Side-chain swaps in a minibinder against a Synergistota universal stress protein

The surface that the binder covered on this universal stress protein from Synergistota had two parts: a loop rich in aromatic residues, and a neighbouring helix bearing both aliphatic and charged side chains. All structures and outcomes described here came from calculation, and none from measurement.

Target sequence: MDFTEGVINMPKKMLVAVDLSKLGESVVRYGVSLSKRLDIEATFLHVIPYIWRGYEPWLPPEINQEVQEIAQKKLSYYLKKAQEQGGYQELPPHKVEILFGEPGEQIIEYAKKESMDLIVLGYKGHSALENIIVGSTASKVARYAPCSVLIYRPGHEPI

Starting binder, 65 residues: QKYLSDEEEINDHALRRMLEKLAEMRKQGSDEEEIEEPKRFIEEFKKNKPATKEMKELVKKVLSQ

This is the structural model for those sequences.
Amino acid sequence: MDFTEGVINMPKKMLVAVDLSKLGESVVRYGVSLSKRLDIEATFLHVIPYIWRGYEPWLPPEINQEVQEIAQKKLSYYLKKAQEQGGYQELPPHKVEILFGEPGEQIIEYAKKESMDLIVLGYKGHSALENIIVGSTASKVARYAPCSVLIYRPGHEPI
Amino acid sequence: QKYLSDEEEINDHALRRMLEKLAEMRKQGSDEEEIEEPKRFIEEFKKNKPATKEMKELVKKVLSQ
């Protein structure tokens, strides 16, 4: 019997949404590990929630590109650290995306647009209080996402 | 509780660029009335946005000139 008829097809894709905080570094590390173990392509996404409304006359026209580069460098640094800490000779195939806007909305819209099979994000955002178990971005994404959502807690990895 | 994020790094960058704009206006001969508005916006930004202690001290020093 020909095994090719029973082969589970499709490379899956996951979106790893991070806020570039200390918790976000842990989320990146988990995303790299999960990408390797599941052989799934990860997109590491950060959403910059700031628009400097009213300050534009005093900022250069290239300011958004400049801060996008800063965010991308920091996310790349987190990926490099994840590679080193995991002992990987190279990172698995991945993409890096920096967007502007409301984080929950941008994460959901990106996952829809790119047909993501999984969203991974931390249980807190960078504005979260210590006693809040789940941040507002994570809660919104879990409610409205077009796919399964893993709300990651360091030290409690499901896989 | 210290908030460690790209907010401070990004806002520090924005403040630095605003201070550079102010310095350029001064080099081009802008008078004190012309630079008062950008100084006010820089001070407001510093007050309302997370930024490092070092950047806030720099802003304070520059705006007192």

The binder's first helix ran across both parts. Its Ile10 lay against the target's Ile48, Trp52 and Val67, while its His13 and Arg17 met the target's Glu66. Its second helix faced the loop at the target's Trp52, Tyr55 and Trp58. Each round made one swap in the reference, meaning the best design so far, which at first was the starting binder.

Round 1. With P38M, the binder was predicted to hold the target less tightly. Pro38, in the binder's second helix, had rested against the target's Trp58, and methionine did so too. However, the binder's Met25 lost its own contact with that ring, perhaps displaced by the longer side chain. A new hydrogen bond from the binder's Lys49 to the backbone of the target's Ile51 did not compensate.

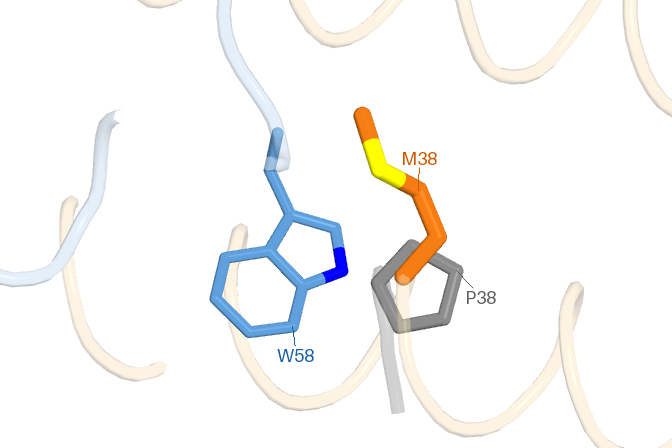
P38M beside the target's Trp58, with the old side chain in gray, the new one in orange and the target in blue. Only one of the repeated predictions is pictured each time, with dashes for its possible hydrogen bonds; some don't hold up in repeat predictions, and the text doesn't count them.

Round 2. For the N11R variant, predicted affinity fell. Asn11, in the binder's first helix, had only grazed the target's Tyr50 and Trp52. Arginine reached the target's Ile51, as did the binder's Phe45, and the backbone of the binder's Leu4 formed a hydrogen bond to the target's Lys74. Meanwhile the binder's Ala14 parted from Trp52, a loss that may have outweighed these gains.

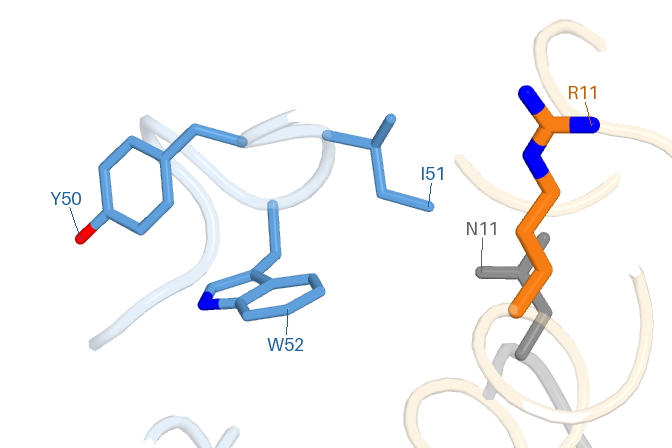
N11R with the target's Tyr50, Ile51 and Trp52.

Round 3. Taken alone, F41Q was expected to bind about as tightly as the reference. Phe41, in the binder's second helix, had lain against the target's Tyr55 and Trp58, whereas glutamine kept only Trp58. That a polar side chain served equally well suggested that the phenyl ring brought little net benefit.

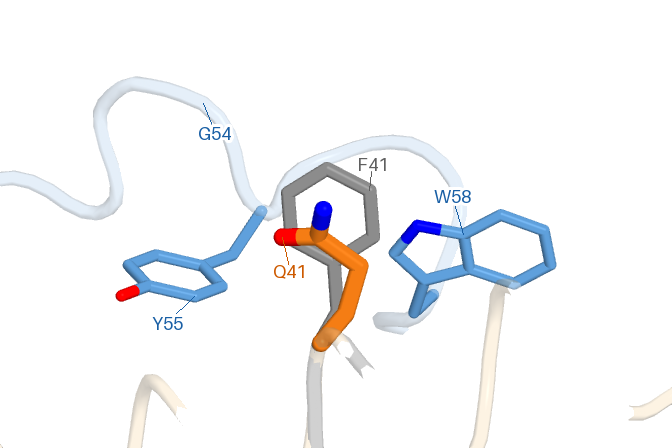
F41Q with the target's Gly54, Tyr55 and Trp58.

Round 4. E7I, compared with the reference, produced equivalent binding in the model. Glu7, in the binder's first helix, had leaned on the target's Tyr50 and hydrogen-bonded to it. Isoleucine gave up both interactions and merely brushed the target's His126. Either the Tyr50 bond was worth little, or a new one from the binder's Lys49 to the backbone of the target's Ile51 offset it.

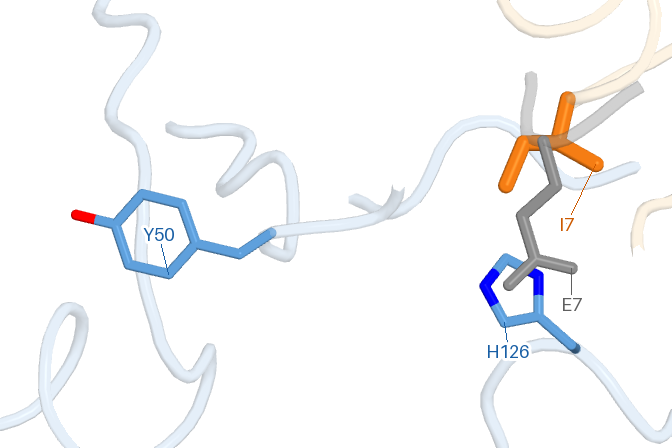
E7I with the target's Tyr50 and His126.

Round 5. With Q1K, the binder's predicted grip was essentially unchanged. Neither glutamine nor lysine at the binder's amino terminus made lasting contact with the target. Nearby, the binder's Tyr3 settled against the target's Lys22 and its Leu4 backbone bonded to the target's Lys74, without evident benefit.

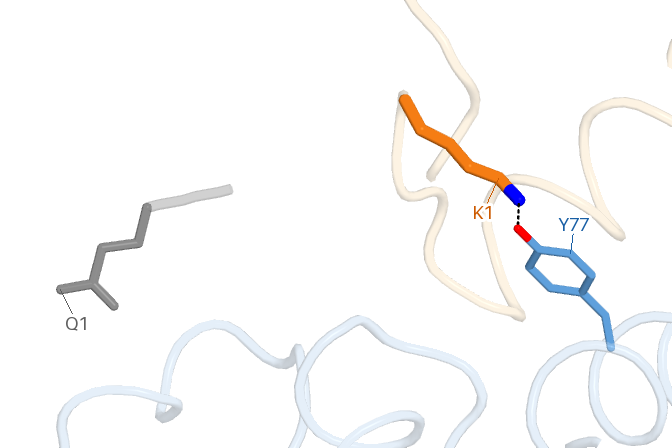
Q1K and the target's Tyr77, with the old binder laid onto the new pose.

Round 6. For the R17I variant, predicted affinity fell sharply. Arg17, in the binder's first helix, had laid its side chain against the target's Pro60 and Ile63 and formed salt bridges with the target's Glu62 and Glu66. Isoleucine, short and uncharged, could offer those carboxylates nothing. The variant could not be placed reliably on the target, so its own contacts remained unknown.

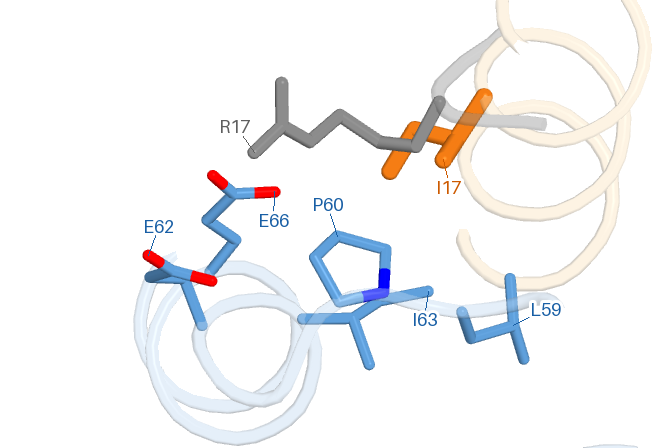
R17I with the target's Leu59, Pro60, Glu62, Ile63 and Glu66.

Round 7. On its own, A14I was computed to bind about as well as the reference. Ala14, in the binder's first helix, had touched the target's Trp52, and isoleucine extended this to the target's Leu59 and Val67. But the binder's Ile10 lost Trp52, and its Glu9 lost a salt bridge to the target's Lys74. The added bulk seemed to trade one set of contacts for another.

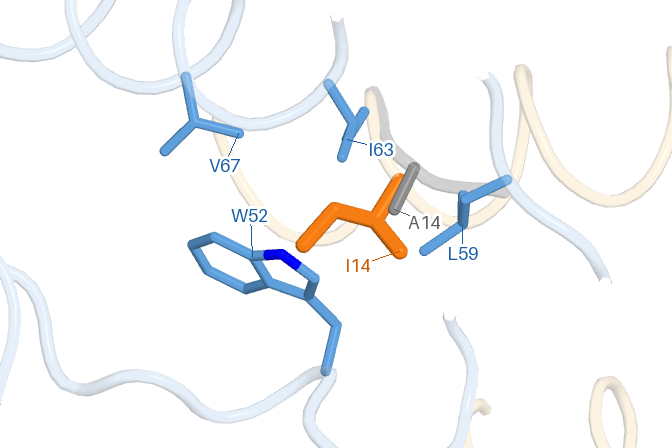
A14I among the target's Trp52, Leu59, Ile63 and Val67.

Round 8. F41I, set against the reference, gave equivalent predicted binding. Like phenylalanine, isoleucine met the target's Tyr55 and Trp58, although the binder's Met25 slipped off Trp58. As in round 3, the position did not appear to need an aromatic ring.

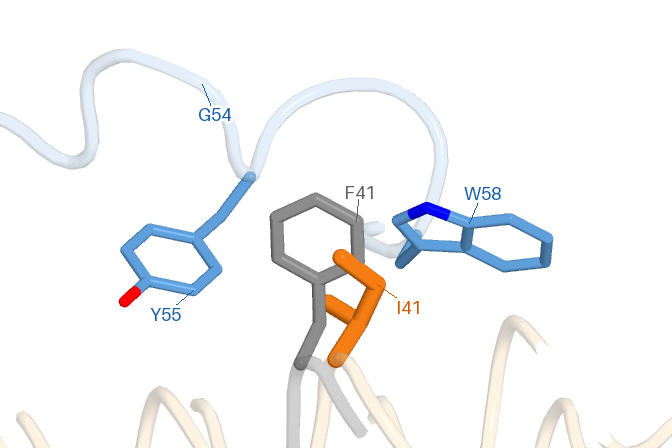
F41I with the target's Gly54, Tyr55 and Trp58.

Round 9. With Y3H, the modelled binder held the target just as tightly. Tyr3, in the binder's amino-terminal loop, had had no stable partner. Histidine rested on the target's Lys22, and the binder's Leu4 backbone again bonded to the target's Lys74. Such contacts from a probably mobile tail seemed to add little.

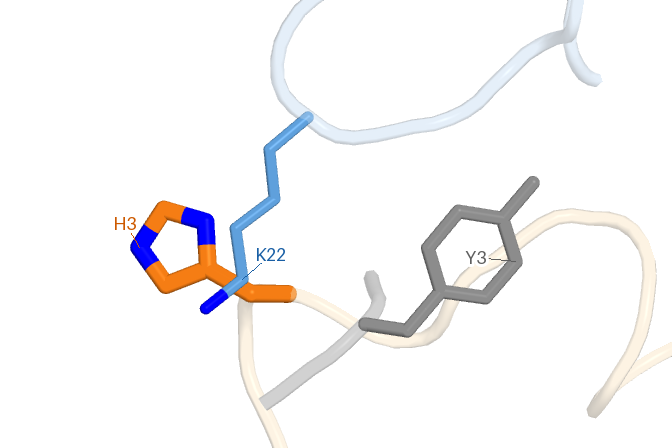
Y3H and the target's Lys22, with the old binder laid onto the new pose.

Round 10. For the K21R variant, predicted affinity stayed level. Lysine and arginine, both long and positive, only skimmed the target's Pro57 and Trp58 from the binder's first helix. The binder's Tyr3 reached the target's Ser21 and the bond between its Leu4 and the target's Lys74 recurred, again to no apparent effect.

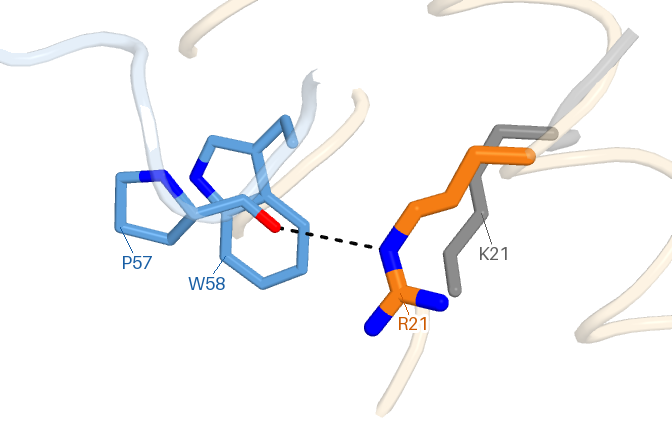
K21R with the target's Pro57 and Trp58.

Round 11. Taken alone, K49I was expected to bind less tightly than the reference. Lys49, in a binder loop after the second helix, had lightly touched the target's Tyr50 and Tyr55. Isoleucine instead lay against the target's Ile51, and the binder's Ala14 lost the target's Trp52. The same exchange had occurred in round 2, suggesting that contact with Ile51 was a poor substitute for close seating on Trp52.

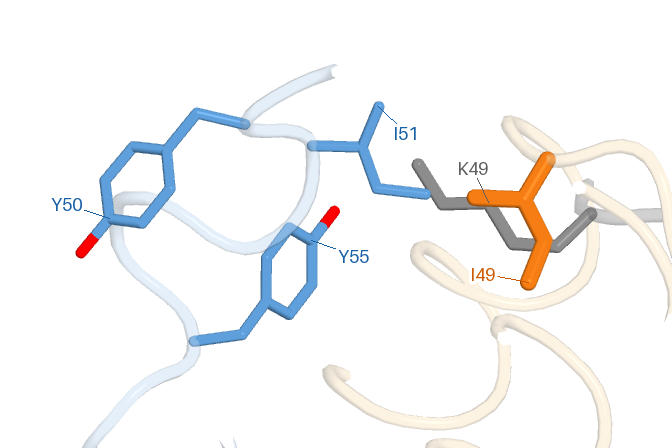
K49I with the target's Tyr50, Ile51 and Tyr55.

Round 12. R17E, compared with the reference, produced far looser predicted binding. Glutamate still touched the target's Pro60, but lost arginine's salt bridges and its contact with the target's Ile63. It also placed a negative charge near the target's Glu66, probably turning attraction into repulsion.

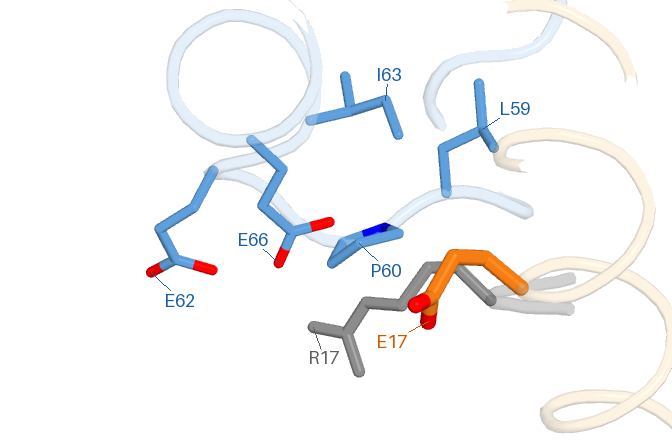
R17E with the target's Leu59, Pro60, Glu62, Ile63 and Glu66.

Round 13. With R17K, the binder was predicted to bind less tightly, though the drop was smaller than with isoleucine or glutamate. Lysine kept the positive charge and the contact with the target's Pro60, yet lost the target's Ile63 and the salt bridges to its Glu62 and Glu66. The binder's Leu4 bond to the target's Lys74 did not make up for this. Charge evidently helped, but arginine's reach and broad guanidinium group seemed necessary to span the glutamates.

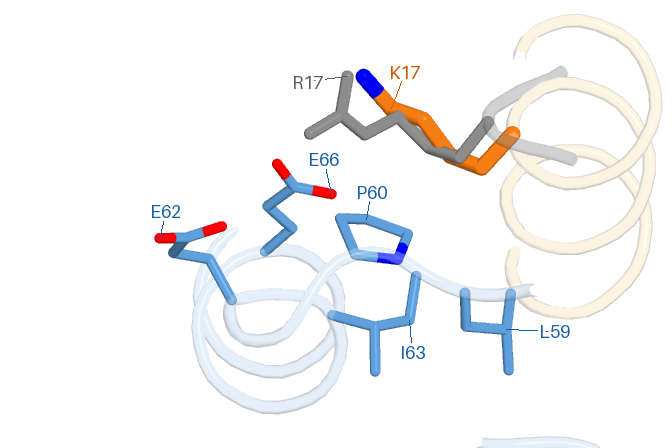
R17K with the target's Leu59, Pro60, Glu62, Ile63 and Glu66.

Round 14. For the F41A variant, predicted affinity rose, and it became the reference. Alanine touched the target's Tyr55 and Trp58 just as phenylalanine had, so the contacts alone did not explain the gain. Since the intermediate-sized glutamine and isoleucine had been neutral, one possibility was that only a very small side chain let the target's loop settle comfortably against the second helix.

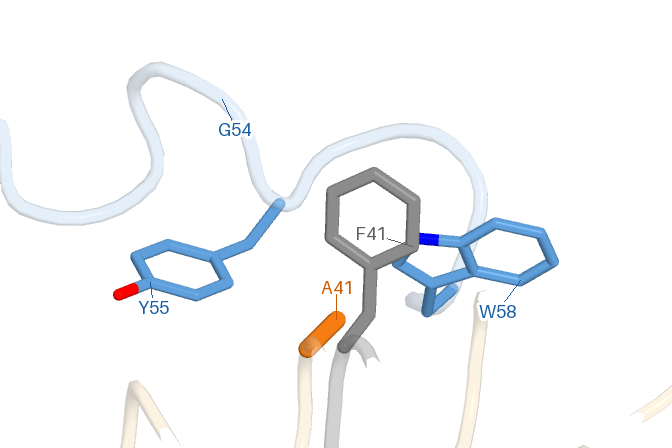
F41A with the target's Gly54, Tyr55 and Trp58.

Round 15. By itself, E44M was computed to bind about as tightly as the new reference. Glutamate and methionine alike, in the binder's second helix, only glanced off the target's Tyr55, so the more hydrophobic side chain found little to cover. The salt bridge from the binder's Glu9 to the target's Lys74 disappeared without an obvious penalty.

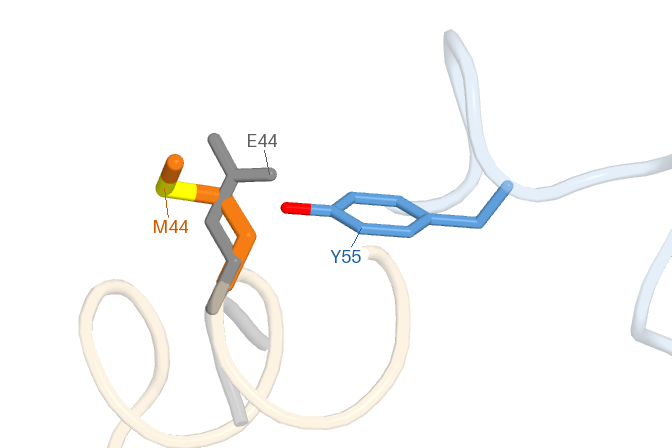
E44M beside the target's Tyr55.

Round 16. D6I, compared with the reference, produced tighter predicted binding and was carried forward with F41A. Asp6, early in the binder's first helix, had touched the target's Leu20 and, in this reference, hydrogen-bonded to its His46. Isoleucine gave up that bond, kept Leu20, and reached the target's Ala71 and Lys74. Leucine, alanine and the aliphatic stem of lysine make a largely nonpolar surface, which probably suited a hydrocarbon better than a carboxylate.

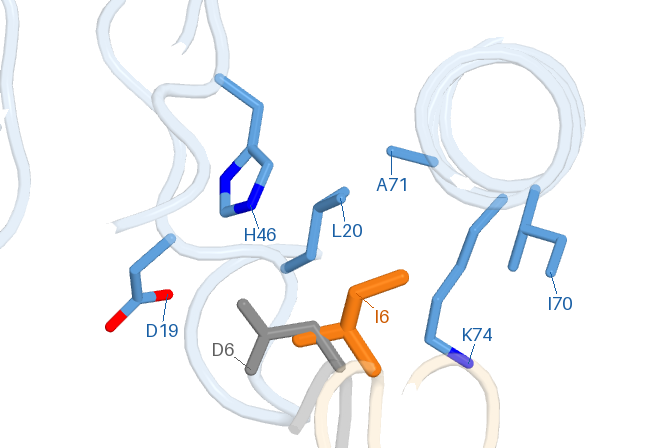
D6I among the target's Asp19, Leu20, His46, Ile70, Ala71 and Lys74.

Round 17. With P38L, the binder was predicted to hold the target just as tightly. Leucine took over proline's contact with the target's Trp58. The binder's Lys21 and Ala41 left that ring, but Ala41 met the target's Tyr55, and the binder's Glu7 and Ile10 met its Tyr50. These shifts may have balanced, as those caused by methionine in the earlier reference had not.

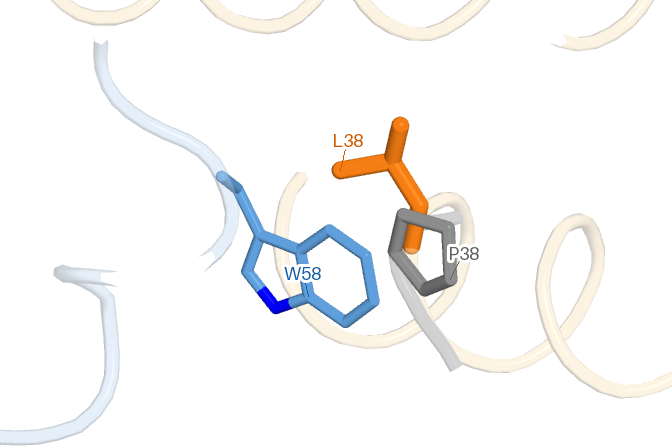
P38L beside the target's Trp58.

Round 18. For K21R, now tried on the D6I/F41A reference, predicted affinity again stayed level. The binder's Lys21 by this point lay against the target's Trp58, and arginine did the same. Either long cationic side chain can cover an indole ring, which was consistent with their being interchangeable.

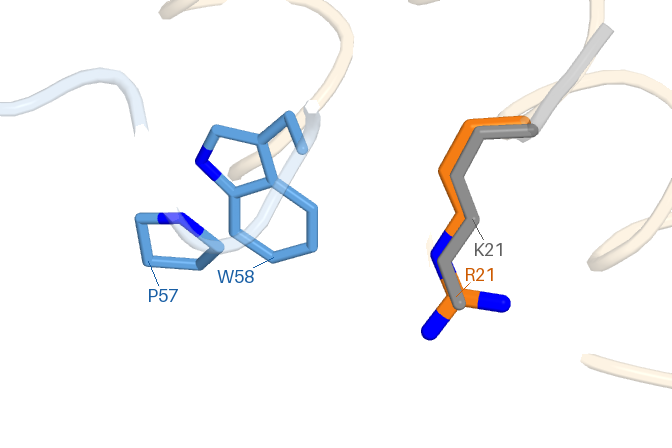
K21R in the D6I/F41A binder, with the target's Pro57 and Trp58.

Round 19. Taken alone, P38E was expected to bind less tightly than the reference. Glutamate kept only a faint touch of the target's Trp58, and the binder's Lys21 lost the ring too. Hydrogen bonds appeared from the binder's Asn11 to the target's Trp52, from its Lys21 to the target's Pro57 backbone, and from its Glu44 backbone to the target's Tyr55. They apparently could not repay the poorer covering of Trp58.

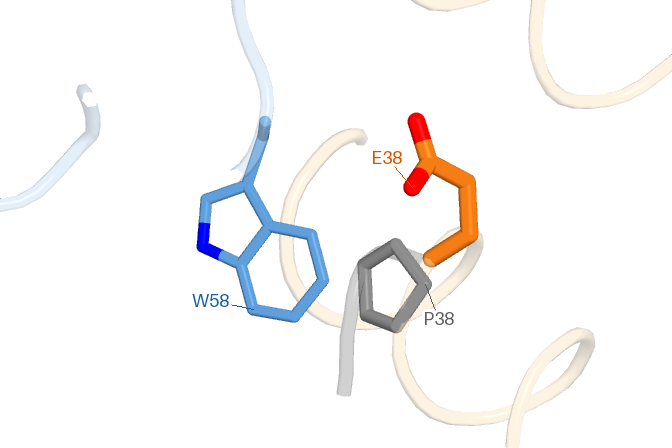
P38E beside the target's Trp58.

The best design overall was D6I/F41A. It was predicted to bind far more tightly than the starting binder, and its interface was modelled with confidence.

Final binder: QKYLSIEEEINDHALRRMLEKLAEMRKQGSDEEEIEEPKRAIEEFKKNKPATKEMKELVKKVLSQ

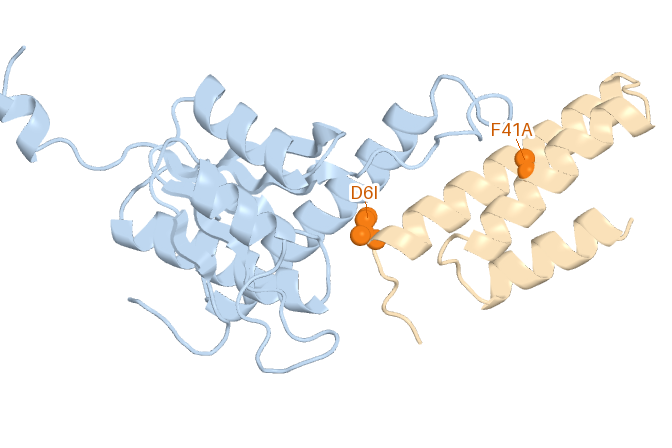
The final complex, with the target in pale blue, the binder in pale orange and the side chains changed by D6I/F41A as orange spheres.

Against this target, the predictions favored above all an arginine at binder position 17, bridging the target's Glu62 and Glu66. They also favored isoleucine over aspartate at position 6, facing the target's Leu20, Ala71 and Lys74, and a small alanine at position 41, beside the target's aromatic loop. In the final model, the binder's Ile10, Ala14 and Phe45 enclosed the target's Trp52, its Met18, Lys21, Met25, Glu37, Pro38 and Ala41 surrounded the target's Trp58, and its His13 hydrogen-bonded to the target's Glu66. Several of these residues were never swapped, so their importance was inferred from structure alone. Binder position 38 accepted proline or leucine, and position 21 lysine or arginine.

The predictions disfavored every replacement tried for the binder's Arg17, even lysine, as well as methionine or glutamate at position 38. They also disfavored swaps at positions 11 and 49 that gained the target's Ile51 at the expense of its Trp52. Extra contacts from the binder's tail brought no predicted gain, and extra hydrogen bonds did not rescue designs whose packing against the target's tryptophans had loosened.